The starting design was a nanobody that sat with its CDR2 against a helix and neighboring loop of the target, a bacterial DUF5615 domain-containing protein.

Target sequence: MKFLLDVCAASRSLHALLVNLGHDVVSARDGFSRATDEALLAMAAQEQRVLITEDKDFGELIFVRRLPHPCVVRFVGMRIAEKVGAMRDLIAHHADAMHDSTIIVVTRERVRLRSGRGNHQGDEESTGDPRHG

Starting nanobody: QVQLVESGGGVVQPGRSLRLSCAASGFTFSSALMGWYRQAPGKQRELVAYIIPDSDGARYADSVKGRFTISRDNSKNTMYLQMNSLKPEDTAVYYCARKPLYKGEYDYWGQGTQVTVSS

Structure prediction before any mutation:
Amino acid sequence: MKFLLDVCAASRSLHALLVNLGHDVVSARDGFSRATDEALLAMAAQEQRVLITEDKDFGELIFVRRLPHPCVVRFVGMRIAEKVGAMRDLIAHHADAMHDSTIIVVTRERVRLRSGRGNHQGDEESTGDPRHG
Amino acid sequence: QVQLVESGGGVVQPGRSLRLSCAASGFTFSSALMGWYRQAPGKQRELVAYIIPDSDGARYADSVKGRFTISRDNSKNTMYLQMNSLKPEDTAVYYCARKPLYKGEYDYWGQGTQVTVSS
């Protein structure tokens, strides 16, 4: 699989995990640290890379501006070791979703998968995946 | 109207060089994500190189790294592809493209220029 790591997500441990699993990894730290979120999303789409980020602003680009996008994985409130473990689990159990324009939001408690298209995905979320009250 | 016009293609021997040009009009050139793509007969169109807006940041397909260089001249609204050490597998129609970056943008493609590398 091909990955693009956003600057904030480009930890040495996460990068090493993906490379050691045999994946093609590009880090925004390597000459693209000043690229806008729009440019990073377009880079990822052009090279067919899963975008790894912690930045909530990609939701605006995808759901409000409806920009073209690959799969986007966003980690929320996780330590480096937790992100490494979660990324390994995503690759083992959710690889099919990572081939689509899917938004994957990962917290310590759960993994949420959302399609990047369609106006009705919010309704399904409210019934099928309740968080604690 | 967005227009992209490629030039500089031709027939060359292996090991030689060509420089492609893409003249652009109808949009703010310096703010665009621009690229070169190619399509050989019977194959899918593939990315060759692209350059991100407002920087010299460029990405290359592995097959052309170290041999090809993309650049842009914003004062002339022109993008270039310098192709050195050409190989027969570089034979294709080369397309200039502007890729969508902002809401309401579409892919725009030039008409293409033929590059043929043969002995």

All structures and binding effects described here were predicted by computation, not measured in a laboratory. Residues are numbered sequentially along each chain, not by an antibody scheme.

In CDR2, binder Y50, I52 and R59 covered target V26, F32, M43, Q46 and E47, with Y50 hydrogen-bonded and R59 salt-bridged to that glutamate. The binder's framework residue Y37 hydrogen-bonded to target Q46, while its CDR3 residues L101 and Y102 rested against target E38.

## Variant 1: S55V

S55V replaced a CDR2 serine that had no steady contact with the target. Engineered into the starting design, it was predicted to tighten binding, and the variant became the current lead. The valine lay against target F32 and A35, although binder R59 lost contact with target M43. Covering this nonpolar patch probably supplied the gain.

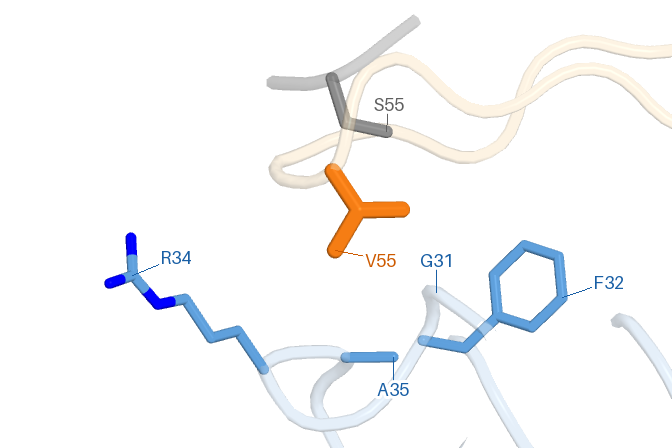
S55V near target G31, F32, R34 and A35, with the old side chain gray, the new one orange and target residues blue. Throughout, dashed lines are the polar contacts of just the one model drawn; the discussion ignores those that don't recur across predictions.

## Variant 2: I52L

I52L moved the branch point of a CDR2 side chain that touched target F32 and M43. The variant was predicted to perform far worse than the current lead. No reliable binding pose emerged, so contacts could not explain the loss, but the difference between isomers suggested that shape mattered here.

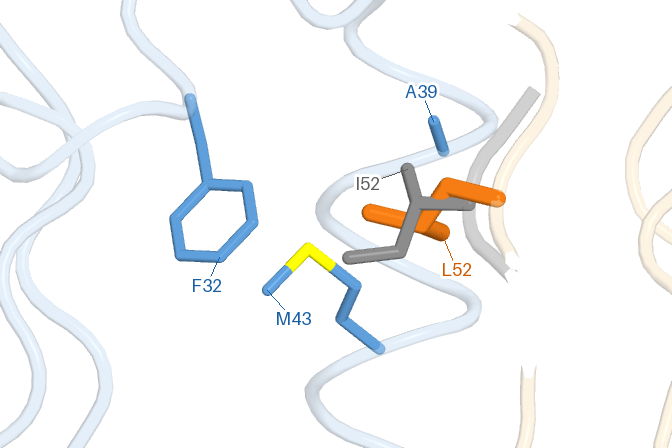
I52L laid onto the earlier pose, beside target F32, A39 and M43.

## Variant 3: R59K

R59K exchanged the CDR2 arginine that lay along target V26 and F32 and paired with E47, close to the like charge of R49. With lysine there, the binder was expected to grip far more loosely than the current lead. It could not be placed confidently. Positive charge alone apparently could not replace arginine's reach and flat, hydrogen-bonding guanidinium group.

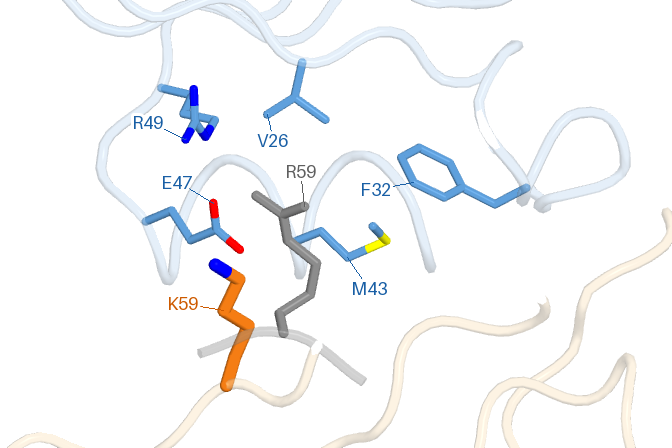
R59K with target V26, F32, M43, E47 and R49.

## Variant 4: L33F

L33F enlarged a CDR1 leucine that only grazed target A42 and Q46. Against the current lead, it was predicted to leave binding about unchanged, and it was not kept. The ring met target A42, M43 and Q46, and binder P53 reached target A39, but binder R59 left target F32. These changes may have offset one another.

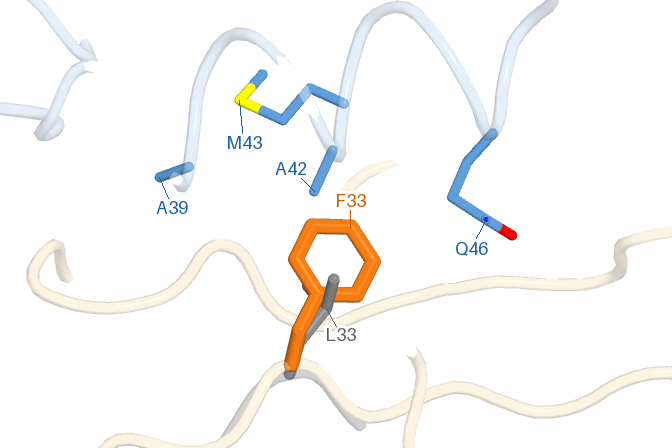
L33F with target A39, A42, M43 and Q46.

## Variant 5: L33Y

L33Y put tyrosine in place of the same leucine, at the fringe of target A42 and Q46. In the prediction, this made the nanobody bind far worse than the current lead. No dependable pose was found. Since phenylalanine had been tolerated, the added hydroxyl may have lacked room or a hydrogen-bonding partner.

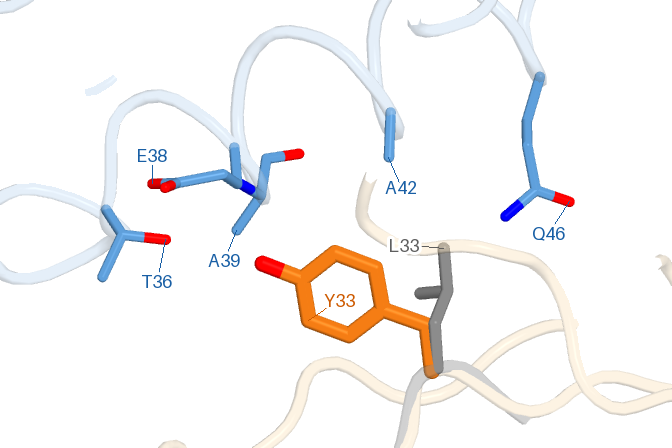
L33Y laid onto the earlier pose, near target A39, A42 and Q46.

## Variant 6: G104D

G104D added an acidic side chain at a CDR3 position with no consistent target contact. The modeled complex suggested tighter binding than the current lead's, and the substitution was carried forward.

The aspartate rested against target P68, and the pose shifted. Binder K99 gained a hydrogen bond to target Q46, binder L33 settled against that glutamine, and binder R59 regained target M43. Binder D62 also drew away from the like charge of target D24, while binder I52 and Y102 lost target M43 and E38, respectively. With no new salt bridge, the benefit plausibly came from restraining a flexible loop and reseating the nanobody.

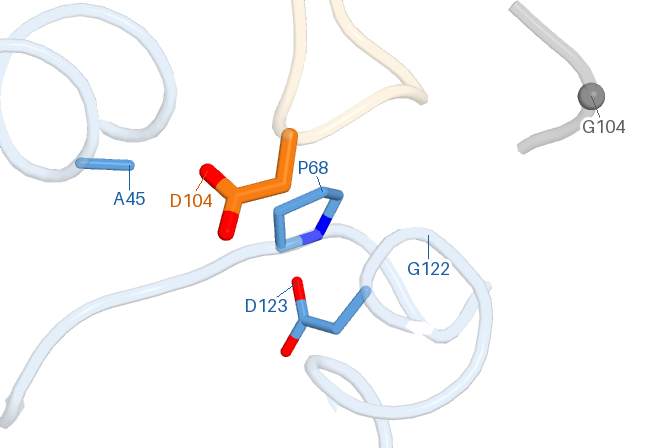
G104D near target A45, P68, G122 and D123, with the old binder laid onto the new pose.

## Variant 7: I52V

I52V shortened the CDR2 isoleucine, which now touched target F32 and A39. Built into the current lead, it was predicted to strengthen binding and was retained. Valine contacted target A39 and M43, and a backbone hydrogen bond formed between binder G57 and target G31. The smaller side chain, still beta-branched, probably let CDR2 draw closer to the target loop.

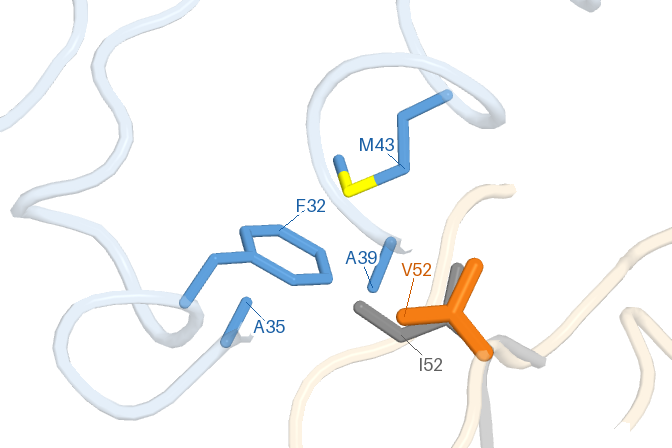
I52V with target F32, A35, A39 and M43.

## Variant 8: L33F

L33F was tried again, now in the I52V/S55V/G104D background, where the leucine leaned on target Q46. This variant's computed performance fell far below the current lead's. The ring touched target A42 and Q46, but binder V55 lost target F32, and the backbone bond to target G31 disappeared. Bulk that the earlier pose had accommodated seemed now to pry CDR2 away.

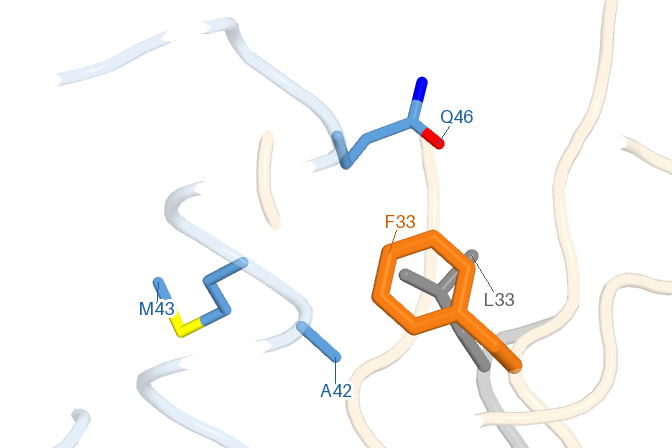
L33F with target A42, M43 and Q46.

## Variant 9: L33D

L33D introduced a negative charge where the leucine met target Q46. Once it was made, the expected grip was far looser than the current lead's. The binder had no convincing placement. A short carboxylate would probably have sacrificed leucine's packing while being costly to strip of water.

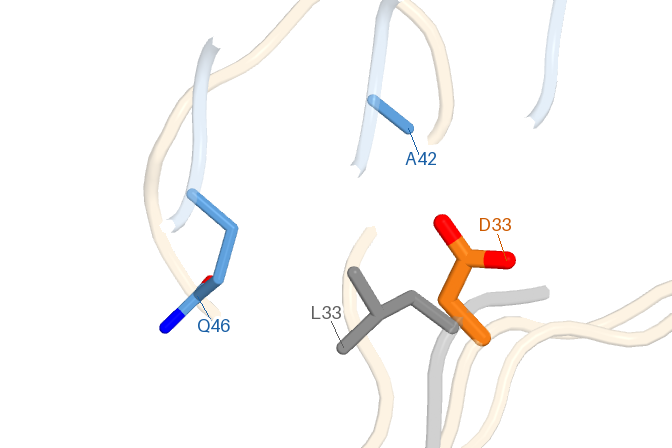
L33D laid onto the earlier pose, beside target A42 and Q46.

## Variant 10: G57L

G57L replaced the CDR2 glycine whose backbone bonded to target G31. It was predicted to leave the nanobody a poorer binder than the current lead. Leucine reached target F32 and binder D54 hydrogen-bonded to target T36, but the backbone bond vanished and binder R59 lost target F32. The side chain likely obstructed the close approach that glycine allowed.

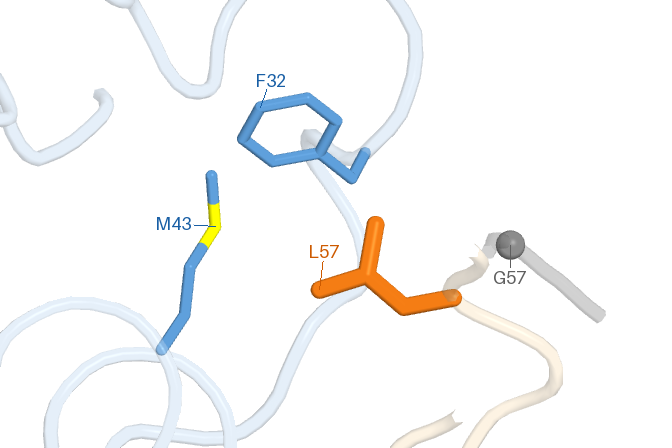
G57L near target F32 and M43, with the old binder laid onto the new pose.

## Variant 11: K103F

K103F put an aromatic ring in place of a CDR3 lysine that just brushed target P68. By computation, it made the nanobody bind far worse than the current lead. No trustworthy pose resulted, and the lysine's slight contact did not explain so large a loss.

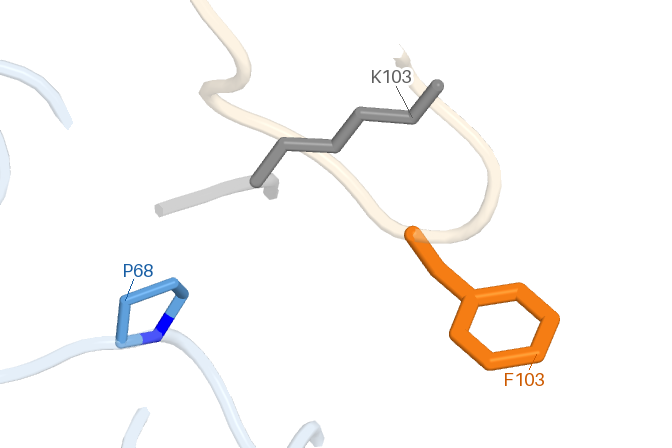
K103F laid onto the earlier pose, beside target P68.

## Variant 12: R59Y

R59Y removed the arginine that now spanned target V26, F32 and M43 and formed the salt bridge with E47. Modeling suggested much looser binding than the current lead's, and the pose was left uncertain. Tyrosine could offer packing without charge, whereas lysine had kept the charge in a different shape, so the site seemed to need both arginine's charge and its geometry.

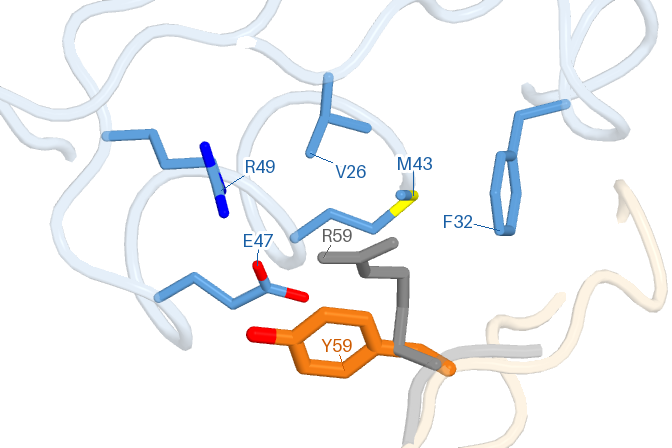
R59Y laid onto the earlier pose, among target V26, F32, M43, E47 and R49.

## Variant 13: V52L

V52L lengthened the CDR2 side chain seated on target A39 and M43. Introduced into the current lead, it was predicted to loosen binding. Leucine touched target F32 and M43, while binder V55 lost target F32 and binder G57 lost its bond to target G31. As in the earlier leucine variant, a compact, beta-branched residue appeared to fit better.

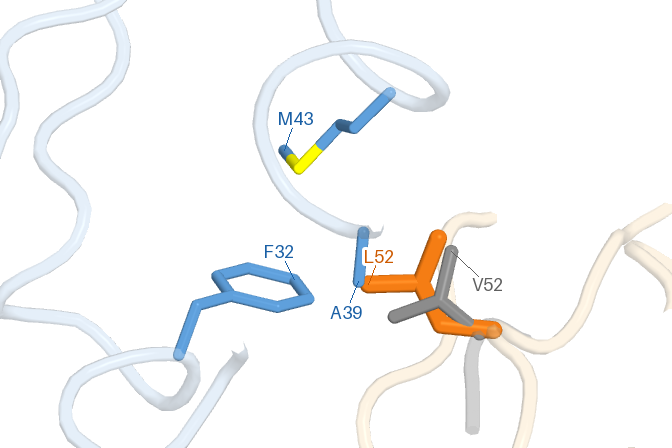
V52L with target F32, A39 and M43.

## Variant 14: L101P

L101P placed proline in CDR3, where leucine lay against target E38. The variant was predicted to fare far worse than the current lead. Proline kept that contact and binder L33 gained target A42, but binder V55 and G57 parted from target F32 and G31, respectively. Proline's constrained backbone may have reshaped CDR3 enough to unsettle CDR2.

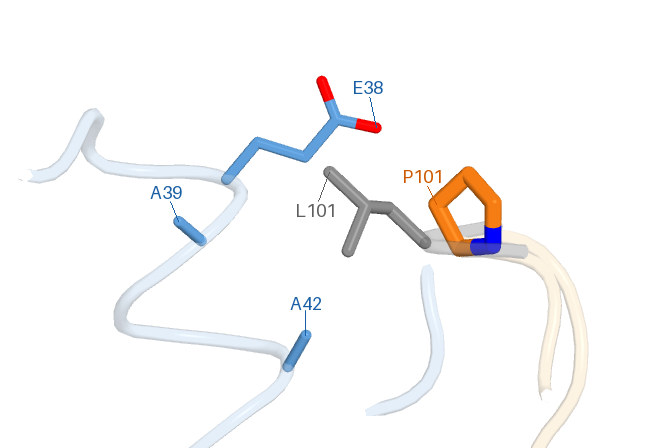
L101P with target E38, A39 and A42.

## Variant 15: Y102I

Y102I replaced a CDR3 tyrosine that skimmed target L67 and P68. With isoleucine there, the binder was expected to hold the target far more loosely than the current lead did.

Isoleucine only grazed target R65 and L67, and the pose moved. Binder Y50 gained target M43, but binder V52 left target A39, and binder G57 and K99 lost their hydrogen bonds to target G31 and Q46. Binder D62 again approached the like charge of target D24. Despite its light contacts, the tyrosine may have helped set the nanobody's orientation.

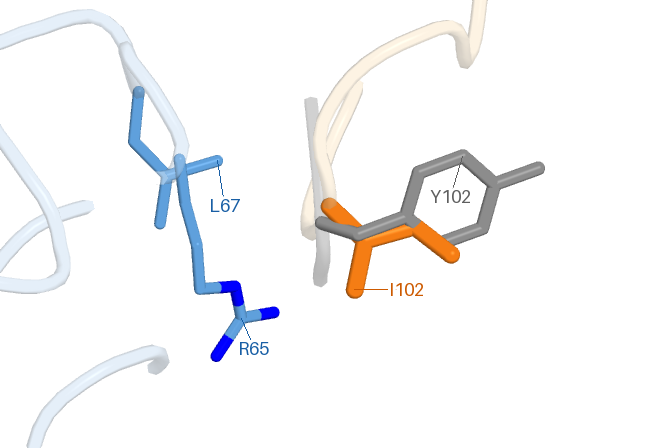
Y102I near target R65 and L67, with the old binder laid onto the new pose.

## The resulting design

The best design overall carried I52V/S55V/G104D. It was predicted to bind far better than the starting nanobody, with moderate confidence in the modeled interface.

Final sequence: QVQLVESGGGVVQPGRSLRLSCAASGFTFSSALMGWYRQAPGKQRELVAYIVPDVDGARYADSVKGRFTISRDNSKNTMYLQMNSLKPEDTAVYYCARKPLYKDEYDYWGQGTQVTVSS

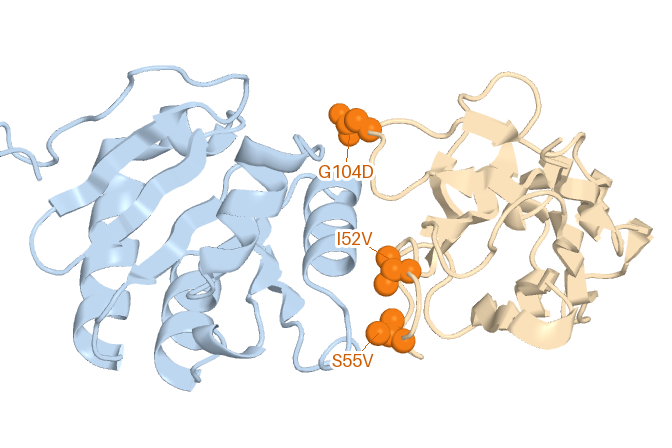
The whole final complex, with the target pale blue, the binder pale orange and the I52V/S55V/G104D side chains as orange spheres.

The predictions favored a binder whose CDR2 fitted closely over target F32, A35, A39 and M43. That meant small, beta-branched hydrophobic residues at binder positions 52 and 55, glycine at 57 for the backbone bond to target G31, and arginine at 59 to combine packing with a salt bridge to target E47. Target Q46 served as a polar anchor, hydrogen-bonded by binder Y37, K99 and Y106 and flanked by binder L33 and Y50. In CDR3, the predictions favored aspartate over glycine at 104, with L101, Y102 and K103 left intact.

They disfavored leucine at binder position 52 or 57, lysine or tyrosine at 59, and aromatic or acidic residues at 33. Extra contact from a larger side chain brought no predicted benefit when it cost CDR2 its close fit against the target loop.